# Side-chain swaps in a nanobody against a bacterial DNA repair protein

The target is a bacterial DNA repair protein, possibly a single domain of it: MINTMNIDGHQAVTVFDSELDLFRGEFIGLNGGADFYAGDVKGLRHEGAISLQVFLKTCAAKGIEPRKNFSGKTP

The starting nanobody, numbered sequentially along its chain, is: QVQLQESGGGLVQAGGSLRLSCAASGNTIGLVLMGWYRQAPGKERELVASIDIRGSTNYADSVKGRFTISRDNAKNTVYLQMNSLKPEDTAVYYCAASSVIYSGPLFDDLFGGAYWGQGTQVTVSS

Predicted starting complex, target first:
Amino acid sequence: MINTMNIDGHQAVTVFDSELDLFRGEFIGLNGGADFYAGDVKGLRHEGAISLQVFLKTCAAKGIEPRKNFSGKTP
Amino acid sequence: QVQLQESGGGLVQAGGSLRLSCAASGNTIGLVLMGWYRQAPGKERELVASIDIRGSTNYADSVKGRFTISRDNAKNTVYLQMNSLKPEDTAVYYCAASSVIYSGPLFDDLFGGAYWGQGTQVTVSS
């Protein structure tokens, strides 16, 4: 539940979803969601890499910035 | 490493029924979304129905009330019961499965990066 992964320069929060009996990963800071699932941590990293690729390609095709909340200022 | 095998397509008269099946094999752990698309000649592929691992369903407006999607999680198989068929339902029907759920205004297509079957022809004659 406290774990994160770095996948191709993007951070994902990882958790074991006990209702589904699956690991789930959720990317931090994307302009949308690409939640990925697998039965073990090795598989989770694999699915995360694929889902990120699809998300980034979709953003590029639509001309949309894949990361959100970039302001250039700190609060 | 997921293979999808559709079955149940064929020729049927208008007003008739068909049941499509799609069995997933291989590394099927984590297939949280399954569904059916169709593509008629000269038209773009469209989502027909989807069902997630929790049983939540979604249908295209054109099939609501006539088609029912279901899944057997133990068998990793999804079914499409098609009733009151019309000639405009004629298409190749494709099974899709995914271990990713996309969200946000960017993603109208629930099955980006998914596994796909080879398709099964459904032909509805008048």

All structures and binding outcomes here are computer predictions, not measurements.

## Candidate 1

Introduced into the starting design, our first parent, I to W at position 29 produces a predicted loss in binding. In CDR1, isoleucine only grazes the target's L22 and G39, while tryptophan rests against G39. That added contact does not explain the loss, and I29 stays.

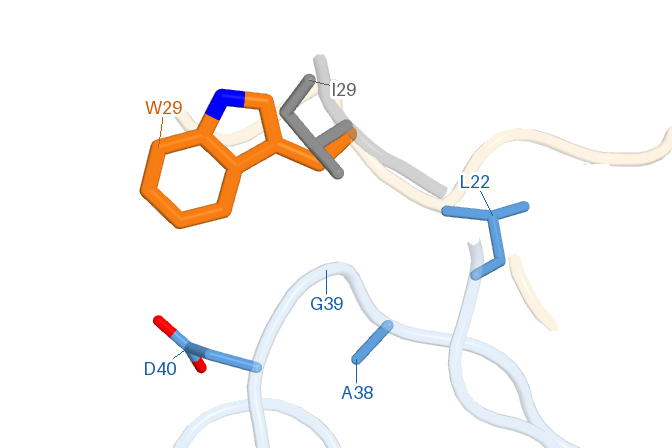
I to W at position 29 near target L22, A38, G39 and D40, with the old side chain gray, the new one orange and target residues blue. Here and below, any dashes link polar atoms that lie close in one sampled model; only those that persist from model to model count as bonds in the text.

## Candidate 2

For the variant with I to L at position 53 and Y to L at position 102, the predicted result is a loss relative to the parent. In CDR2, either side chain at 53 meets target L20. In CDR3, L102 keeps target A34 and V54 and trades S51 for F55 and T58. However, binder S99 loses its backbone hydrogen bond to target Y37, and binder V100 leaves target A34 and F36. Loosening this stretch may outweigh the new packing.

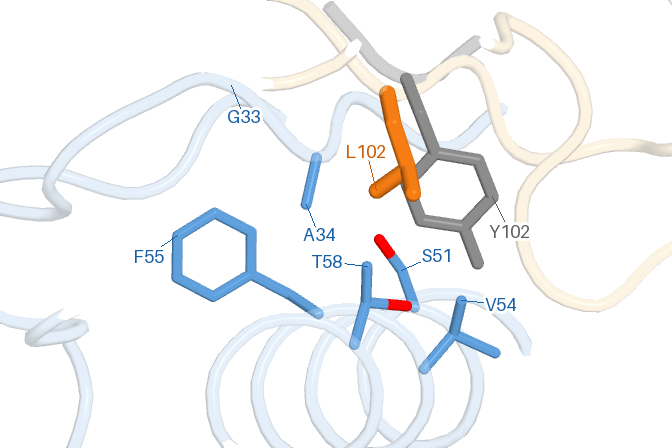
Y to L at position 102, with target A34, S51, V54, F55 and T58.

## Candidate 3

Of the parent and the variant with Y to N at position 102, the better predicted binder is the parent. Tyrosine lies against target A34, S51 and V54, whereas asparagine only brushes them, and binder V100 also loses target A34. A small polar amide probably cannot cover this largely nonpolar patch between strand and helix as the ring does.

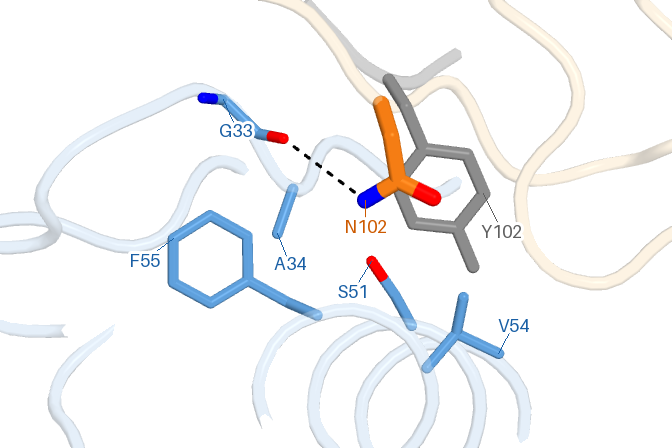
Y to N at position 102, with target G33, A34, S51, V54 and F55.

## Candidate 4

It seems that I to H at position 101 and F to S at position 107, both in CDR3, are together unfavorable to predicted binding. Histidine keeps the backbone hydrogen bond to target D35 but gives up packing against Y37. Serine loses phenylalanine's hold on target F55 and T58. A new salt bridge from binder D109 to target K62 apparently cannot repay the lost nonpolar contact.

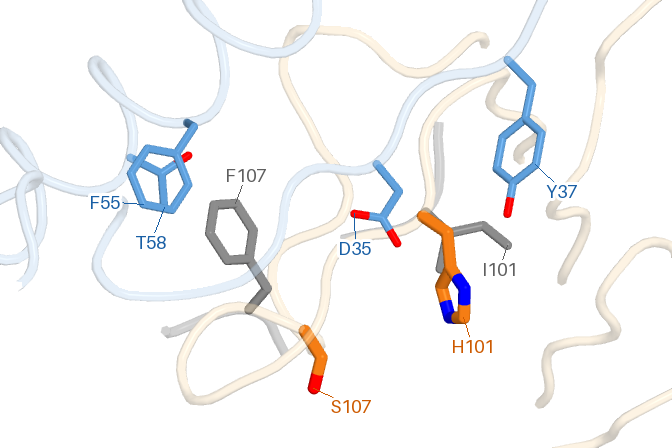
I to H at position 101 and F to S at position 107, with target D35, Y37, F55 and T58.

## Candidate 5

Introduced into the parent, I to L at position 101 and G to D at position 112 produce a predicted loss in binding. Leucine reproduces isoleucine's contacts with target D35 and Y37. D112, in CDR3, meets target V54 and hydrogen-bonds to T58. Possible costs are a carboxylate beside nonpolar valine and the approach of binder R54 to the like-charged target R24, but neither swap is tested alone.

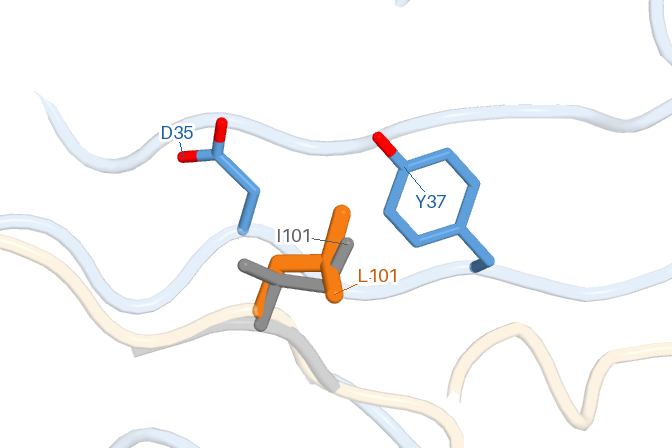
I to L at position 101, with target D35 and Y37.

## Candidate 6

With V to I at position 100 and G to A at position 112, the predicted result is a gain over the parent. Valine contacts target A34, F36 and S51; the longer isoleucine instead engages I50 and S51 on the helix. Alanine, like glycine, only skims target V54. A better nonpolar fit at 100 is plausible, although alanine may also help by stiffening the loop. This candidate becomes the parent.

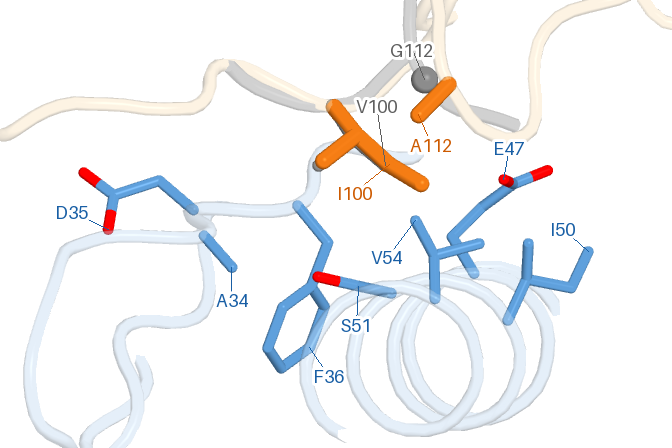
V to I at position 100 and G to A at position 112, with target A34, F36, I50, S51 and V54.

## Candidate 7

Between the parent and the variant with F to I at position 107 and G to N at position 113, the better predicted binder is the parent, by far. I107 has no lasting target contact where phenylalanine covered F55 and T58. N113 presses against target I50 and V54, which glycine scarcely reached. Binder L106 and D108 both lose their bonds to target K62, suggesting that this part of CDR3 loosens from the helix.

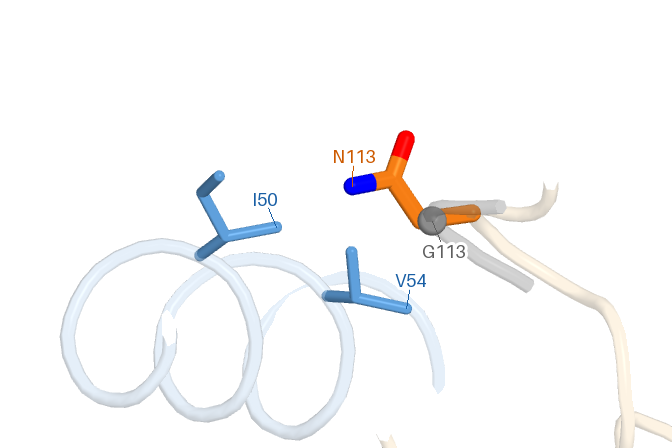
G to N at position 113, with target I50 and V54.

## Candidate 8

Placed in the parent, G to L at position 30, S to V at position 99 and S to Q at position 103 seem strongly unfavorable to predicted binding. The nanobody shifts on the target. L30, in CDR1, gains packing with target L22 and Y37, and Q103 hydrogen-bonds to target D35. Yet the backbone bonds from binder positions 99, 101 and 103 to target Y37, D35 and G33 all disappear. New side-chain contacts appear to be a poor exchange for this strand pairing.

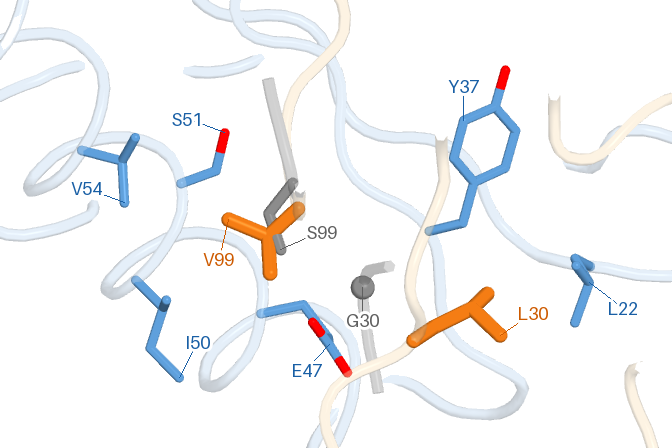
S to V at position 99 and G to L at position 30, with target L22, Y37, E47 and I50, and the old binder overlaid on the new pose.

## Candidate 9

Introduced into the parent, G to Q at position 30, V to P at position 32 and I to P at position 101 produce a large predicted loss. The pose again moves. Q30 reaches target Y37, but position 32 leaves it, and the backbone bonds from binder 99 and 101 are lost. Proline has no amide hydrogen to donate, so it probably suits strand pairing poorly, though the swaps' effects cannot be separated.

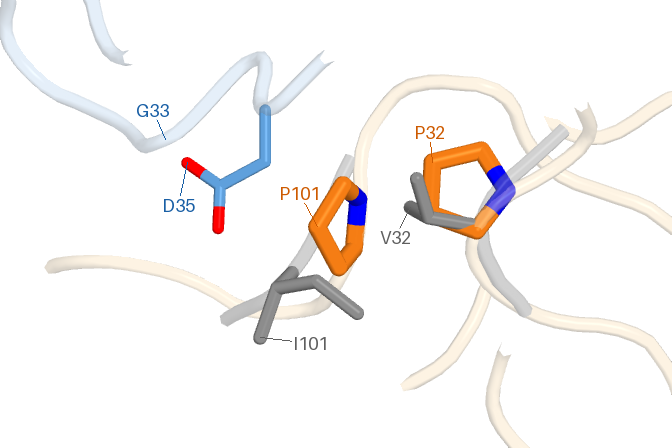
I to P at position 101 and V to P at position 32, with target G33 and D35, and the old binder overlaid on the new pose.

## Candidate 10

For the variant with L to T at position 106, the predicted result is rough parity with the parent. Threonine loses leucine's contact with target N31 but keeps I64 and the backbone hydrogen bond to K62. These retained contacts may be what matters most at this CDR3 position. The parent keeps L106.

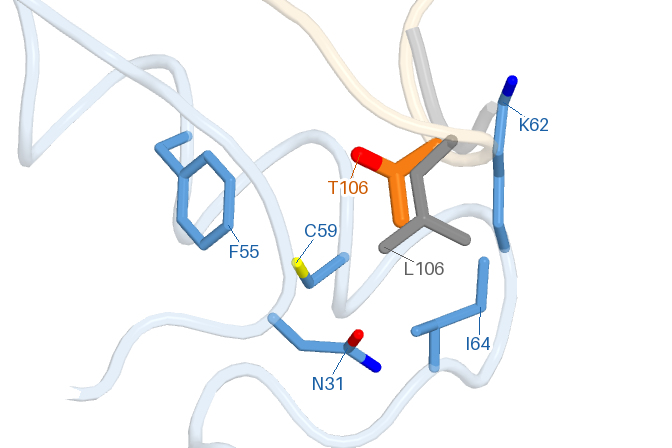
L to T at position 106, with target N31, F55, K62 and I64.

## Candidate 11

Of the parent and the variant with S to M at position 99 and A to W at position 112, the better predicted binder is the parent. Methionine preserves serine's backbone bond to target Y37 and its contact with E47, while tryptophan meets target V54 more fully than alanine. Binder R54 again nears target R24. Repulsion or crowding may contribute, but the contacts give no clear cause.

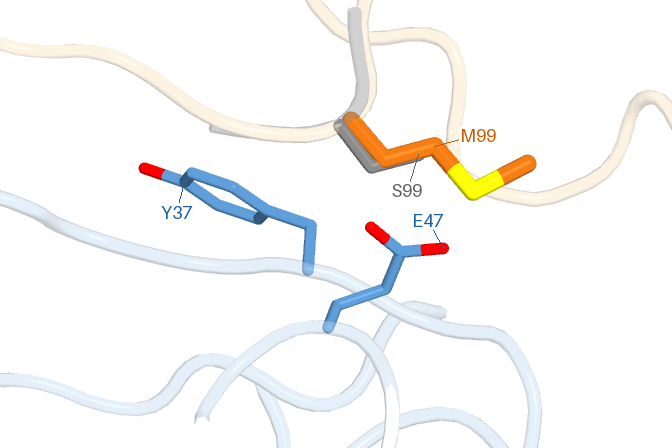
S to M at position 99, with target Y37 and E47.

## Candidate 12

It seems that S to Y at position 99, Y to S at position 102 and F to L at position 107 are jointly unfavorable to predicted binding. Y99 retains target Y37 and E47, and L107 retains F55 and T58. The clearest change is at 102, where serine no longer covers target A34 and V54. This echoes candidate 3, although the other swaps may share the cost.

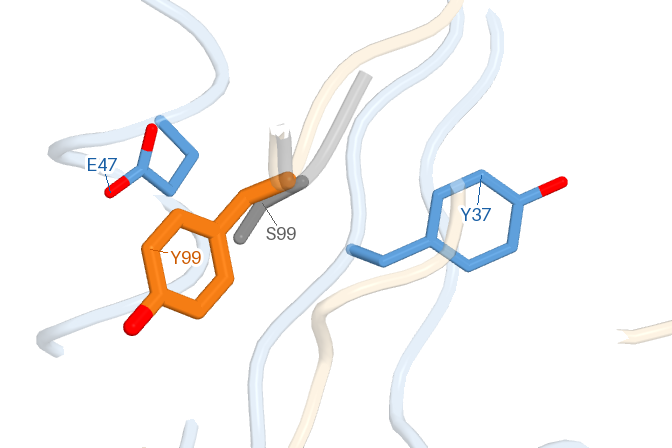
S to Y at position 99, with target Y37 and E47.

## Candidate 13

Introduced into the parent, I to R at position 100 produces essentially no net change in predicted binding. Arginine's long aliphatic stem keeps target I50 and S51 and adds F36, while its charged tip forms a salt bridge with E47. The cost of desolvating and ordering this side chain may cancel the benefit. I100 stays.

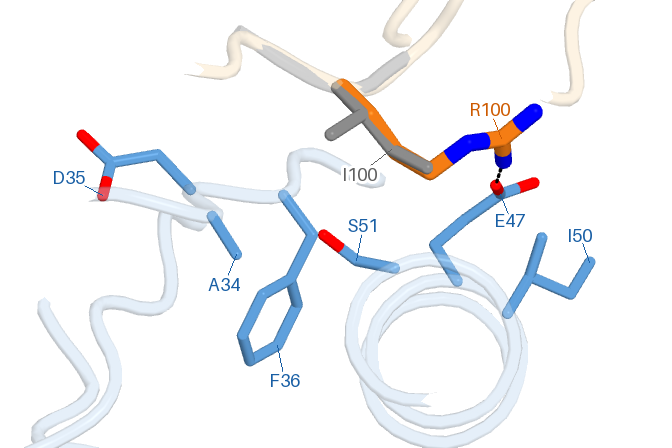
I to R at position 100, with target F36, E47, I50 and S51.

## Candidate 14

With S to K at position 103 and G to S at position 104, the predicted result is a gain over the parent. Lysine keeps the backbone bond to target G33 and adds salt bridges to E26 and D35. S104 lightly touches target G32 and G33, where glycine had no steady contact. Matching the acidic pair is the likeliest benefit, apparently outweighing the loss of binder R54's bridge to target D17 and binder I101's packing against target Y37. Both swaps are carried forward.

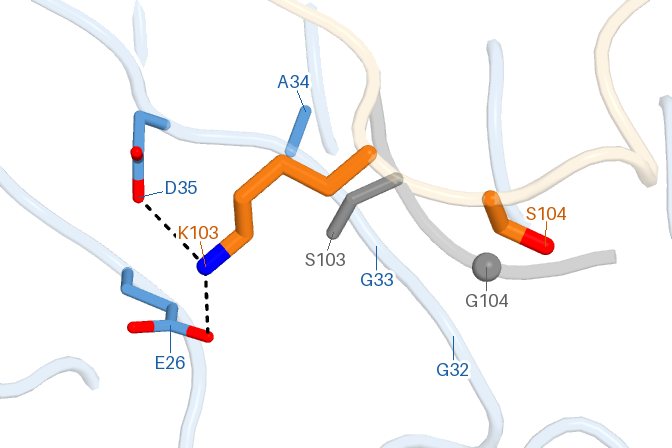
S to K at position 103 and G to S at position 104, with target E26, G32, G33 and D35.

## Candidate 15

Between the parent and the variant with G to I at position 30 and Y to W at position 115, the parent is much the better predicted binder. I30 lies against target L22, Y37 and A38, but the pose shifts and binder S99 loses target Y37 and E47. In CDR3, W115 lacks tyrosine's hydroxyl and its hydrogen bonds to target H46 and E47. Every replacement of binder G30 has accompanied a shift, suggesting there is little room for a side chain there.

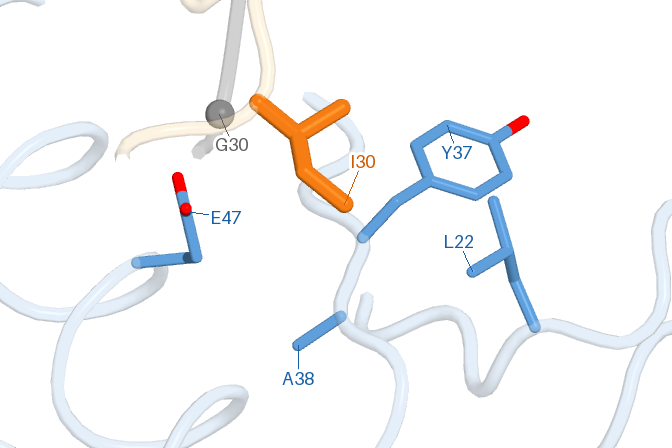
G to I at position 30, with target L22, Y37, A38 and E47, and the old binder overlaid on the new pose.

## Candidate 16

Placed in the parent, L to R at position 106 and G to T at position 113 seem strongly unfavorable to predicted binding. Arginine loses target I64 and the backbone bond to K62, whose positive charge may repel it. T113 contacts target I50 and V54, while binder F107 and A112 lose V54. As in candidate 7, a side chain at 113 may wedge the loop off the helix, though neither candidate isolates it.

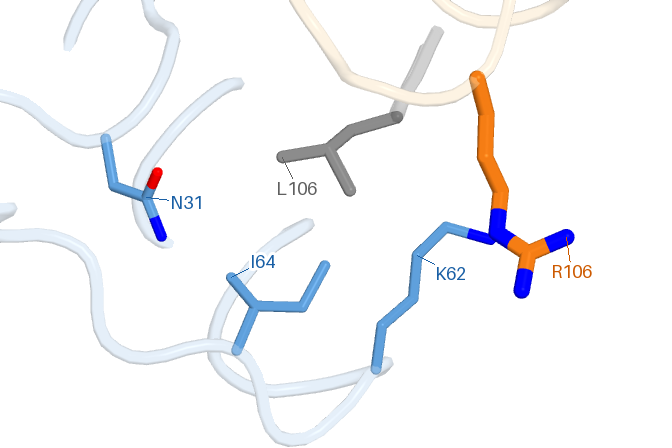
L to R at position 106, with target N31, K62 and I64.

## Candidate 17

Introduced into the parent, F to Y at position 107 produces a predicted gain in binding. The ring keeps target V54 and F55 but leaves T58, while binder L106 moves from target I64 to F55 and T58. No hydrogen bond from the new hydroxyl is evident, so the benefit may come from the two residues sharing the helix surface better. Y107 joins the parent.

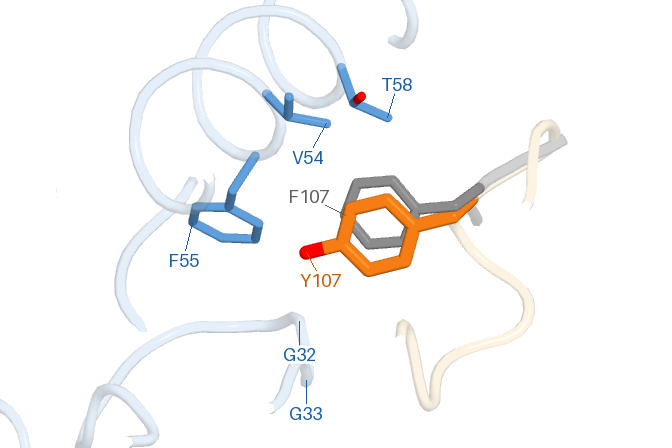
F to Y at position 107, with target G32, G33, V54, F55 and T58.

## Candidate 18

For the variant with I to A at position 29, L to I at position 106 and L to P at position 110, the predicted result is a gain over the parent. I106 keeps target F55, T58 and the backbone bond to K62, and recovers I64. A29 eases away from target G39. Neither residue at 110 holds a target contact, though proline may steady CDR3. Binder K103 and S104 also settle against target A34 and G32, respectively. Credit cannot be divided, and all three swaps are kept.

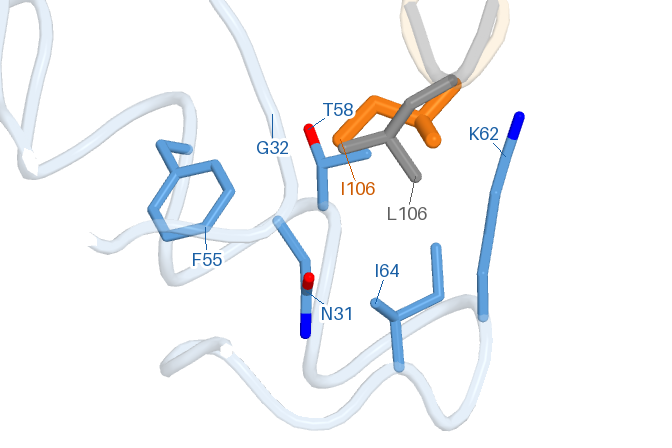
L to I at position 106, with target F55, T58, K62 and I64.

## The final design and what the target favors

Candidate 18 is the best overall, with a confidently modelled interface and far better predicted binding than the start: QVQLQESGGGLVQAGGSLRLSCAASGNTAGLVLMGWYRQAPGKERELVASIDIRGSTNYADSVKGRFTISRDNAKNTVYLQMNSLKPEDTAVYYCAASSIIYKSPIYDDPFAGAYWGQGTQVTVSS

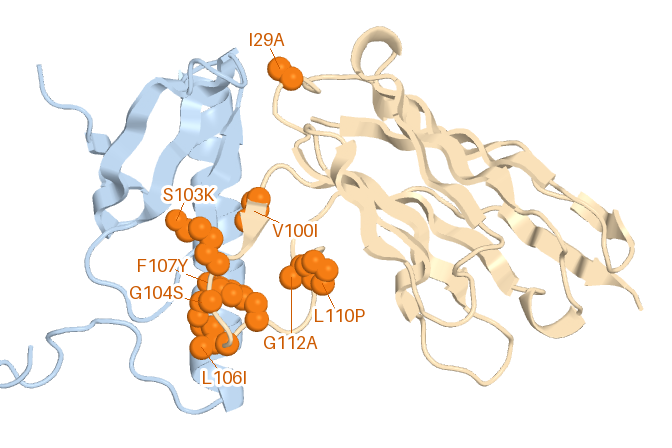
The final complex, with the target pale blue, the binder pale orange and side chains that differ from the start as orange spheres.

The predictions favor a CDR3 that pairs along the target's strand while covering the neighboring helix. Binder S99, I101 and K103 supply backbone bonds to target Y37, D35 and G33, and the positive charge at 103 complements E26 and D35.

Against the helix, the predictions favor side chains with ample nonpolar surface. Isoleucine at binder position 100 meets target I50 and S51, with arginine doing about as well. Tyrosine at 102 covers A34 and V54, and tyrosine at 107 covers V54 and F55. Isoleucine at 106 reaches F55, T58 and I64, beside a salt bridge from binder D108 to target K62. Around this core, binder Y115 hydrogen-bonds to target H46 and E47, binder V32 meets target Y37, and binder I53 and R54 hold target L20, with R54 also bridging to E19.

The swaps to avoid most clearly are tryptophan at binder position 29 and asparagine at 102. Evidence from combined swaps also argues for keeping glycine at 30 and 113, small residues at 99 and 112, and a ring at 107, and against proline at 101 or arginine at 106. Added contacts are not favored when they come at the expense of the backbone pairing.